# A nanobody against a CAP domain protein

The target is a CAP domain-containing protein from Pseudomonadota.

Target sequence: MSANVSWVLLLLVGALLQPAQADLPATSRPTAIEQRVLELVNEARSRGQRCGREHFPAADPLSLARPLRSAADAHARDMARRSYFEHRAMDGSQPKDRVLRAGYRPRLTGENIAFGPESAEEVVAGWLESPGHCANLMDQRFIDMGVAVALGRQRGHFYWVQVLGAPLR

The binder is a nanobody of 117 residues. Numbering runs sequentially along each chain and follows no antibody scheme.

Starting design: QVQLQESGGGLVEAGGSLRLSCLGSGLVSSLLRMGWFRQAPGKEREFVASIFTGSGDTNYADSVKGRFTISRDNAKNTVYLQMSSLKPEDTAVYYCAGARRFQPQVWGQGTQVTVSS

Structure prediction before any mutation:
């Protein structure tokens, strides 16, 4: 009388899953700084602007989009923590990659960055004085924006990231 | 237009010292901060040290504190990285970088530092 007791070994296929480092969402409410940057940008967009030698007509006001702020915050914090200043992050990501990670589905993406300004007024004035940044601010194709600022390792130095987007239709 | 050129890299024994130099040319007044990054094969580029051109304030990665010193010669637009007590893990390409207010960082071409055991 053979009793056949089969012990089935459950093979645990453990893939070593490194959790993707998801960008944590920014707070659900815009900061006073983000709201002030939006006001200043929309004030500039309400009028025509000269960006270097190019004239841009008035454009519709931008709206805040939380995913764009989350992308901006993640990049600003990474630049501050790692003491660098680039559109391409240390992980190789470009602005569009960060926007996608944050849950925004873009038809178009733009990014303005700054190092050093200490107020919304200073950063927006500086972007308007720079032809490429000014062109981003005045591009009528953008619908949404987000902005974040992070404090660098040294006192008094701030990293600003503005992310601009137009959603997929 | 700003250009950065590193020099002073080479082969050094563990425990030894080496000084890197970074010469800035062109519109160097636009640089708010100069510093050093390094990249070992197969690793991400990492921050090493920086110095603010106005205040002279310095910052160091934890891995180099107490062994490396950054300094600047304002008259020559040159930043130095004095490296001492070198370890094999300090082996990397060292890049000079300069931060500007509204434009991405300027990078030098890099200089190889190799620390033999």
């Amino acid at each position: 009388m053979s009793a056949n007791v089969s012990w089935v070994l459950l093979l645990l296929v453990g893939a070593l899953l490194q959790p993707a480092q998801a960008d944590l969402p920014a707070t659900s409410r815009p900061t006073a700084i983000e709201q002030r940057v939006l006001e200043l940008v929309n004030e500039a967009r309400s009028r025509g602007q000269r960006c270097g030698r190019e004239h841009f007509p008035a454009a519709d006001p931008l709206s805040l989009a939380r995913p764009l702020r989350s992308a901006a915050d993640a990049h600003a914090r990474d630049m501050a923590r790692r003491s660098y200043f680039e559109h391409r992050a240390m992980d190789g990501s470009q602005p569009k990659d960060r926007v996608l990670r944050a849950g925004y589905r873009p038809r178009l993406t733009g990014e303005n960055i700054a190092f050093g300004p200490e107020s919304a007024e200073e950063v927006v004035a500086g972007w308007l004085e720079s032809p490429g940044h000014c062109a981003n601010l005045m591009d009528q194709r953008f619908i949404d924006m987000g902005v974040a600022v992070a404090l660098g390792r040294q006192r008094g130095h701030f990293y600003w990231v503005q992310v601009l987007g137009a959603p997929l239709r | 237009q700003v250009q950065l050129q590193e020099s002073g890299g080479g082969l050094v024994e563990a425990g030894g010292s080496l000084r890197l130099s970074c010469l800035g040319s062109g519109l160097v007044s636009s640089l708010l901060r100069m510093g050093w990054f390094r990249q070992a094969p197969g690793k991400e580029r990492e921050f090493v040290a920086s110095i603010f051109t106005g205040s002279g304030d310095t910052n160091y990665a934890d891995s180099v504190k107490g062994r490396f010193t950054i300094s600047r010669d304002n008259a020559k637009n040159t930043v130095y990285l004095q490296m001492s007590s070198l370890k094999p893990e300090d082996t990397a390409v060292y890049y000079c970088a300069g931060a500007r207010r509204f434009q991405p960082q300027v990078w030098g071409q890099g200089t190889q530092v190799t620390v033999s055991s």

The site on the target includes the stretch from R82 to H87, the strand and loop from I113 to P117, helical residues between E122 and H133, and a loop around Q154 with the strand residue Y159 nearby. All structures and binding outcomes here come from computation, and none is measured. Each variant makes one swap in the current lead and is compared with it.

## CDR2 and CDR3 around target F115

The first variant is F52W. In the starting design, binder F52 in CDR2 rests against target F115, Q154 and H157. With F52W in place, predicted binding is far weaker than for the starting design. The variant cannot be placed reliably on the target, perhaps because the larger indole ring does not fit among these residues.

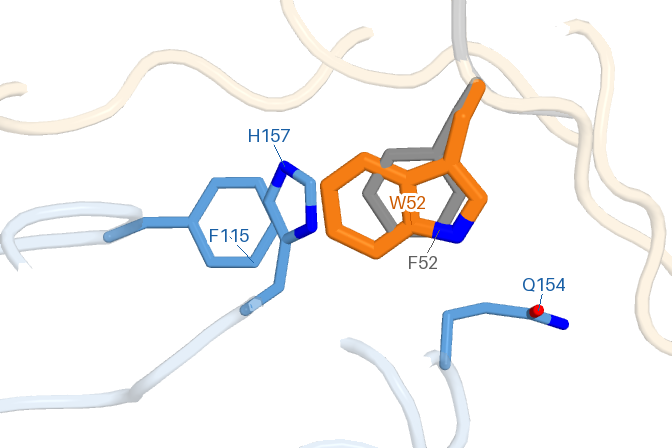
F52W laid onto the earlier pose near target F115, Q154 and H157, with the old side chain gray, the new one orange and target residues blue. Dashes in these pictures mark polar contacts in a single prediction; the discussion ignores those that don't recur across predictions.

Q103E changes a CDR3 glutamine that only grazes target F85. This swap raises predicted affinity, and the variant becomes the current lead. Binder E103 brushes target F85, S130 and H133. A carboxylate may suit the neighboring serine and histidine, but such light contacts do not really explain the gain.

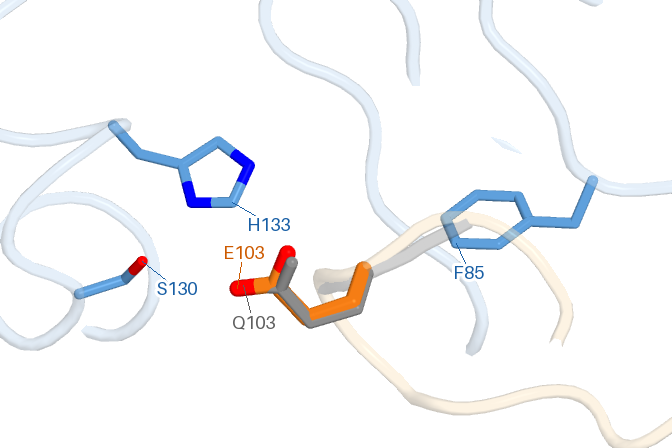
Q103E with target F85, S130 and H133.

Next comes R101K. Binder R101 in CDR3 makes a backbone-to-backbone hydrogen bond with target F115, lies against P117 and forms a salt bridge with E122. Following R101K, computed binding is essentially unaltered, and the lead keeps arginine. Lysine reproduces all of these interactions, which suggests that either long, positively charged side chain can serve here.

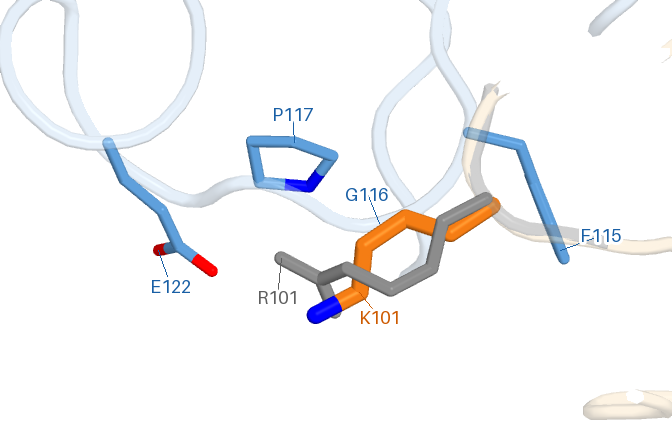
R101K with target F115, G116, P117 and E122.

F52P replaces the CDR2 phenylalanine, which in the current lead touches target F115 and H157. The target is expected to be bound worse than by the lead, so the swap is dropped. Proline holds no lasting contact with the target, and binder R33 also loses its packing with target F115. The short ring probably cannot span the gap, and it may distort the loop.

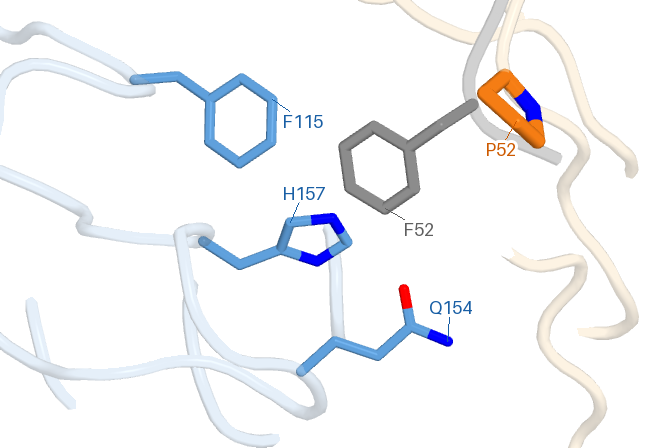
F52P with target F115, Q154 and H157.

## CDR3 along target Y84 to E86

Q105Y alters a CDR3 glutamine that lies against target Y84 and F85. Binder Q105 hydrogen-bonds to the F85 backbone through both its own backbone and its side chain. In the prediction, this swap hurts binding badly, and it is discarded. No dependable bound arrangement emerges. A rigid, bulky tyrosine is unlikely to mimic the amide and may push the paired backbones apart.

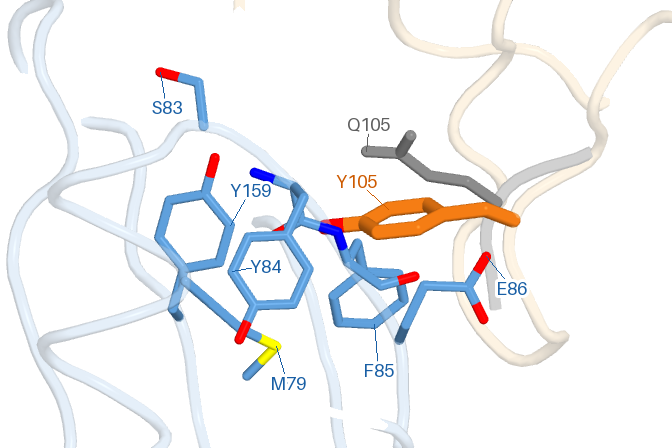
Q105Y laid onto the earlier pose, with target M79, S83, Y84, F85, E86 and Y159.

The neighboring binder residue, P104, sits against target E86 and is swapped in P104H. With histidine in place, modelled binding is much weaker, and the lead retains proline. H104 only skims target F85 and E86. Farther off, binder F37 loses contact with target S83, and binder T58 loses its backbone hydrogen bond to target Q154. Proline may hold CDR3 in a shape that seats the whole nanobody.

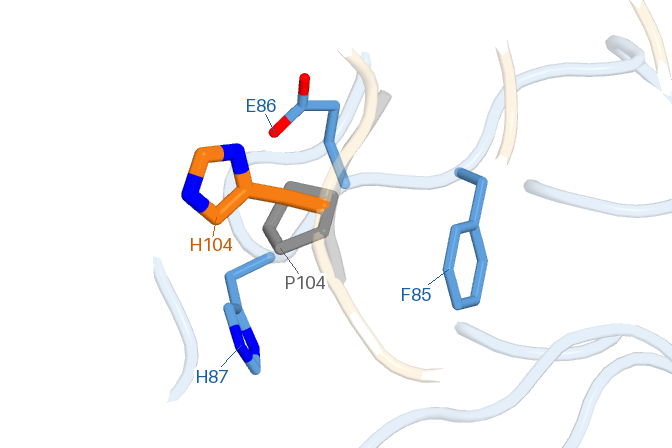
P104H with target F85, E86 and H87.

## CDR2 beside target Q154

F52L puts leucine in place of the ring that contacts target F115 and H157. The swap raises predicted affinity and joins Q103E in the current lead. Binder L52 nestles against target Q154 and H157. Binder S50 and the backbone of binder D57 gain hydrogen bonds to Q154, while the F37 contact with target S83 and the T58 bond to Q154 disappear. Leucine may give Q154 room to settle against CDR2 while still supplying the packing that proline lacks.

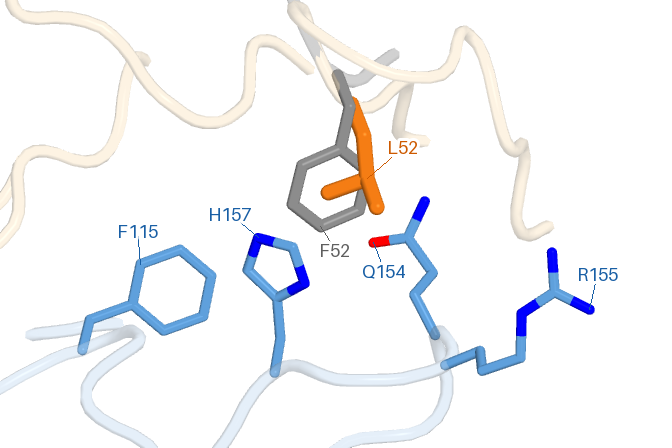
F52L with target F115, Q154, R155 and H157.

D57R reverses the charge of the CDR2 residue whose backbone now bonds to target Q154. Following this swap, computed binding is sharply reduced, and aspartate stays. Binder R57 makes only glancing contact with target Q154 and R155. The backbone bond is gone, as is the bond from binder S50. A positive charge close to target R155 may repel this loop.

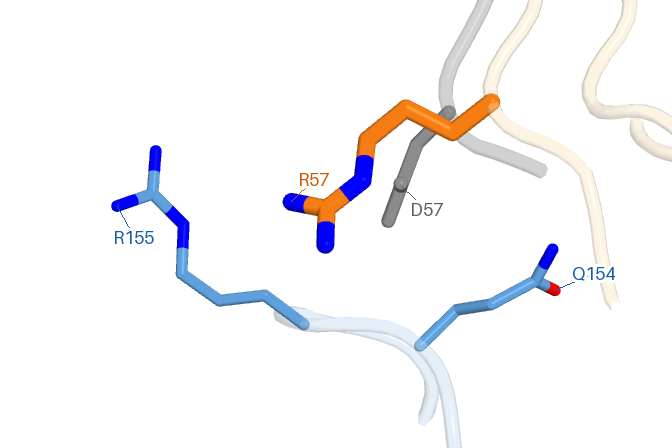
D57R with target Q154 and R155.

## CDR1 and CDR3 across the target's aromatic residues

R33L is in CDR1, where binder R33 hydrogen-bonds to the target S83 backbone and to Y159, and leans on F115. This variant is expected to bind the target worse than the current lead does, and it is set aside. Leucine keeps the F115 contact but has no polar group for the hydrogen bonds, the likely cost. Binder E44 also loses its salt bridge with target R82, and binder A99 shifts its contact from target F115 to F85.

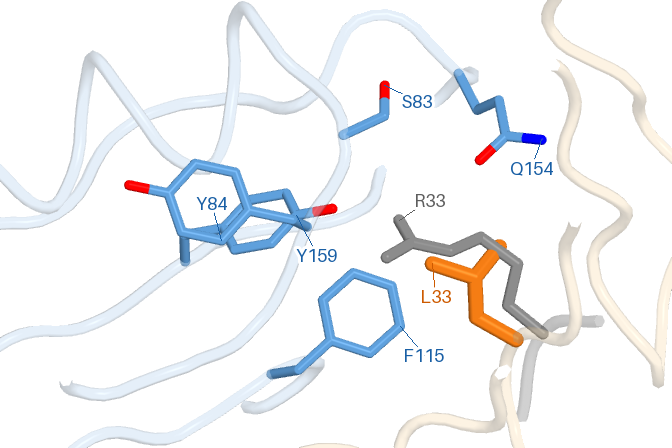
R33L with target S83, Y84, F115, Q154 and Y159.

A99M lengthens a small CDR3 residue that touches target F115. The calculation indicates that this hurts binding, so alanine remains. Binder M99 reaches target Y84, F85, F115 and Y159, but binder R33 no longer lies against F115. The long side chain may crowd its neighbor, and a broader footprint evidently does not make up for that.

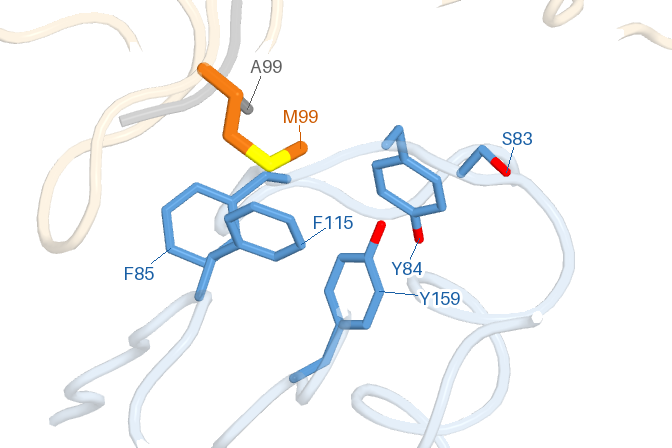
A99M with target S83, Y84, F85, F115 and Y159.

R101I replaces the arginine that pairs with the target F115 backbone, contacts P117 and bridges to E122. With isoleucine in place, predicted binding is far weaker, and the lead is unchanged. The modelled placement is too uncertain for its contacts to be trusted. Isoleucine cannot form the salt bridge, and its branching close to the backbone may also disturb the pairing with F115.

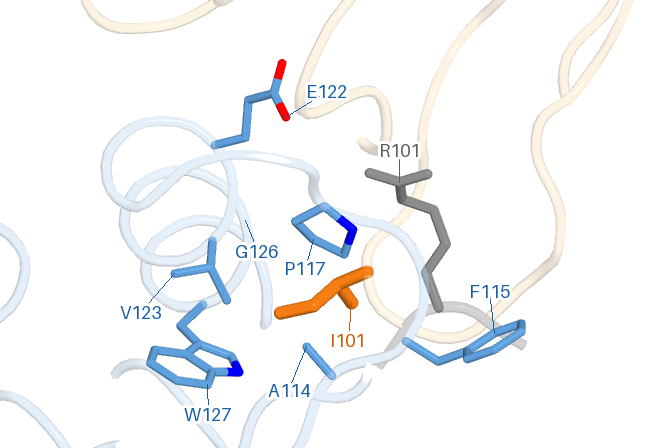
R101I with target A114, F115, P117, E122, V123, G126 and W127.

R33H puts histidine where binder arginine bonds to target S83 and Y159 and touches F115. This swap greatly lowers predicted affinity and is not kept. Like leucine, H33 retains only the F115 contact. Although polar, it is probably too short to reach arginine's hydrogen-bond partners. The contacts do not explain why its penalty exceeds leucine's.

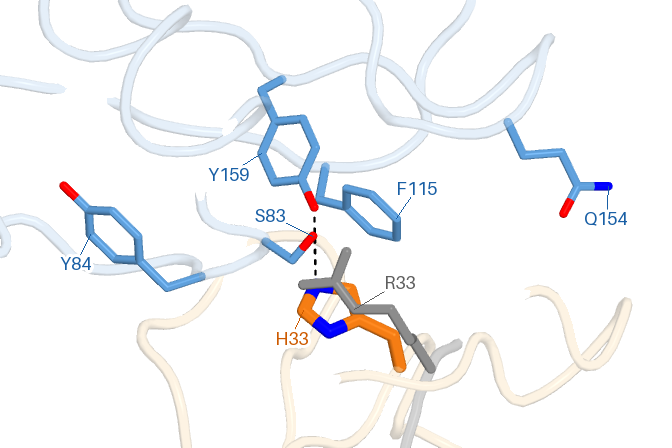
R33H with target S83, Y84, F115, Q154 and Y159.

R101A trims to a methyl group the side chain that meets target P117 and E122. Following the swap, modelled binding is reduced, and arginine stays. Binder A101 keeps the backbone bond with target F115 but loses the P117 contact and the salt bridge. Taken with lysine and isoleucine, this suggests that length and positive charge help, and that a small residue is less disruptive than a branched one.

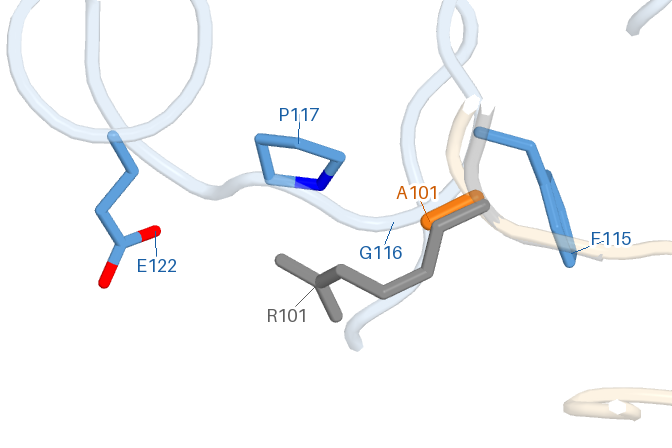
R101A with target F115, G116, P117 and E122.

F102R changes the CDR3 ring that sits among target A114, P117, G126 and W127. The backbone of binder F102 also hydrogen-bonds to target H133. The target is expected to be bound far worse than by the lead, which keeps phenylalanine. The prediction settles on no credible complex. Burying a charge in this largely nonpolar pocket would probably be costly.

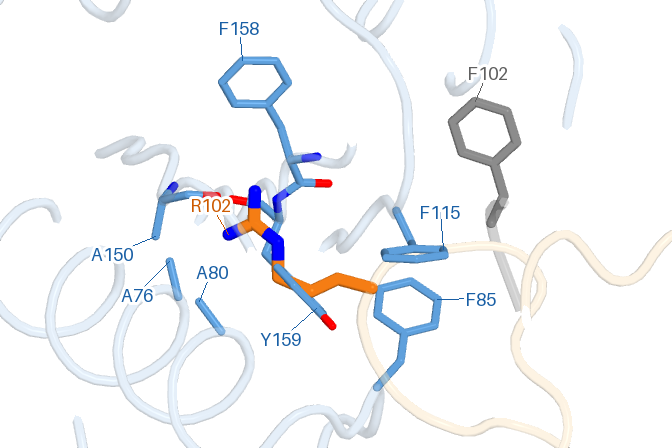
F102R laid onto the earlier pose, with target A76, A80, F85, F115, A150, F158 and Y159.

A99T adds a methyl and a hydroxyl to the binder alanine beside target F115. In the model this helps binding, and it is carried forward with Q103E and F52L. Binder T99 touches both target F85 and F115, with no contact lost elsewhere. Threonine seems large enough to fill the space between these rings without the crowding suspected for methionine.

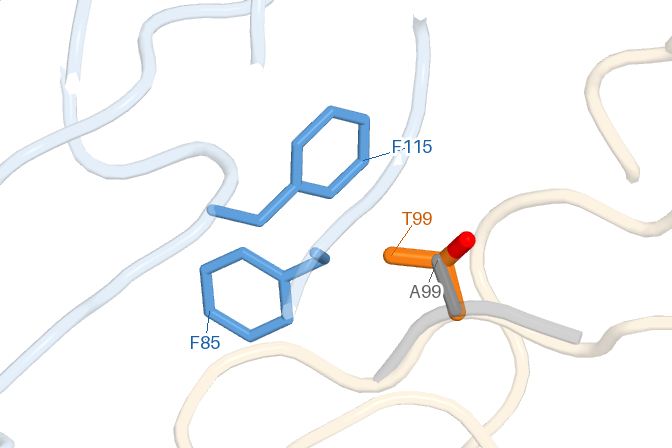
A99T with target F85 and F115.

F102S puts a small polar residue in place of the ring that contacts target A114, P117, G126 and W127. With serine there, computed binding is much weaker, and the swap is dropped. The backbone bond to target H133 survives, but the pocket contacts vanish and binder R101 loses its salt bridge with target E122. Together with the arginine result, this points to nonpolar bulk anchoring this part of CDR3.

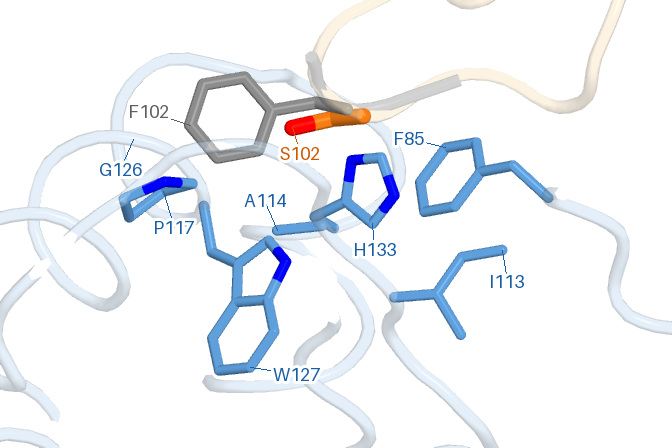
F102S with target F85, I113, A114, P117, G126, W127 and H133.

## CDR2 and the target loop from R153 to H157

L52F restores the original residue where binder leucine touches target Q154 and H157, now with T99 present. The swap leaves predicted affinity about unchanged, and the lead keeps leucine. Phenylalanine contacts target F115 and H157 again, while the bonds from binder S50 and D57 to target Q154 are lost. The two arrangements may be nearly equivalent. Leucine's earlier advantage does not show in this background, and the contacts do not say why.

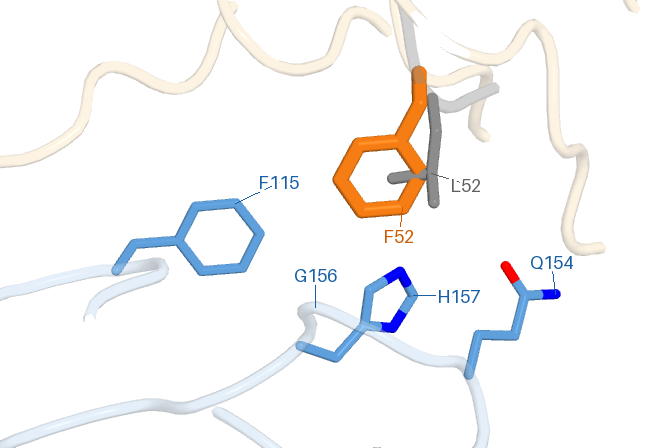
L52F with target F115, Q154, G156 and H157.

T58N changes a CDR2 threonine that now only brushes target Q154. It is predicted neither to help nor to hurt binding appreciably, so threonine stays. Binder N58 makes the same faint contact, which suggests that neither of these small polar side chains contributes much.

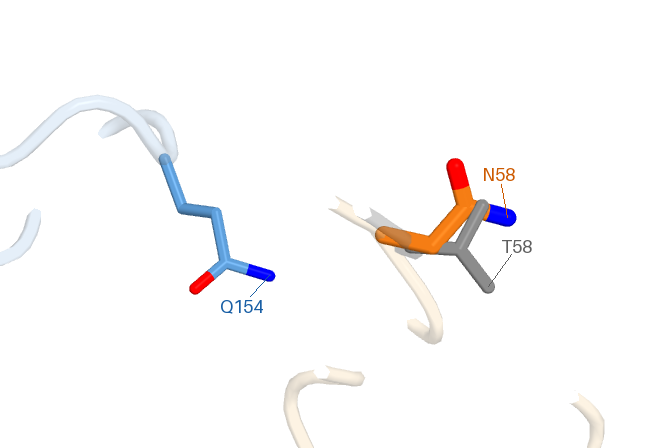
T58N with target Q154.

## What the target wants from a binder

The best design overall carries F52L, A99T and Q103E. Its interface is modelled with confidence, and its predicted binding is far stronger than that of the starting design.

Final design: QVQLQESGGGLVEAGGSLRLSCLGSGLVSSLLRMGWFRQAPGKEREFVASILTGSGDTNYADSVKGRFTISRDNAKNTVYLQMSSLKPEDTAVYYCAGTRRFEPQVWGQGTQVTVSS

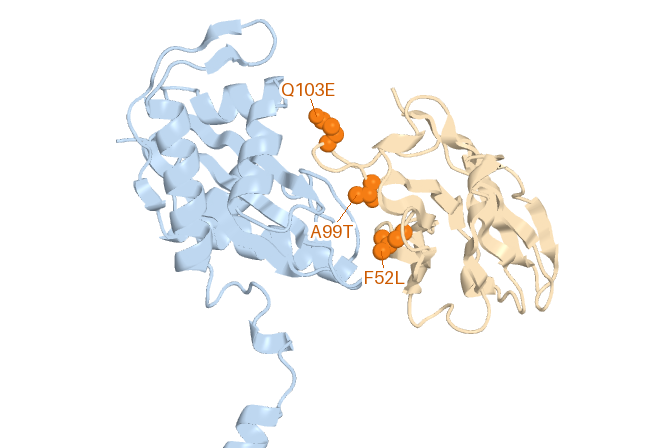
The final complex, with the target pale blue, the binder pale orange and the side chains that differ from the start as orange spheres.

The predictions favor keeping the core of CDR3. Binder F102 fills the nonpolar pocket beside target W127, and Q105 bonds to the target F85 backbone, with P104 beside it against target E86. Position 101 suits arginine or lysine, long enough to reach target E122. Position 99 does best with compact threonine between target F85 and F115, and glutamate is preferred to glutamine at the lightly engaged position 103.

In CDR1, the predictions favor arginine at 33, reaching target S83 and Y159. In CDR2, they favor leucine or phenylalanine at 52, against target H157, and aspartate over arginine at 57, while 58 accepts threonine or asparagine. Binder framework residues F37, E44, F47 and W107 also meet the target in and around the R82 to H87 stretch, but their importance is untested.

The swaps to avoid, as computed, are those that add much bulk at 52, 99, 104 or 105, put proline at 52, or shorten the reach at 33. The predictions also disfavor losing the positive charge at 101, adding one at 57, and placing a charged or small polar side chain at 102.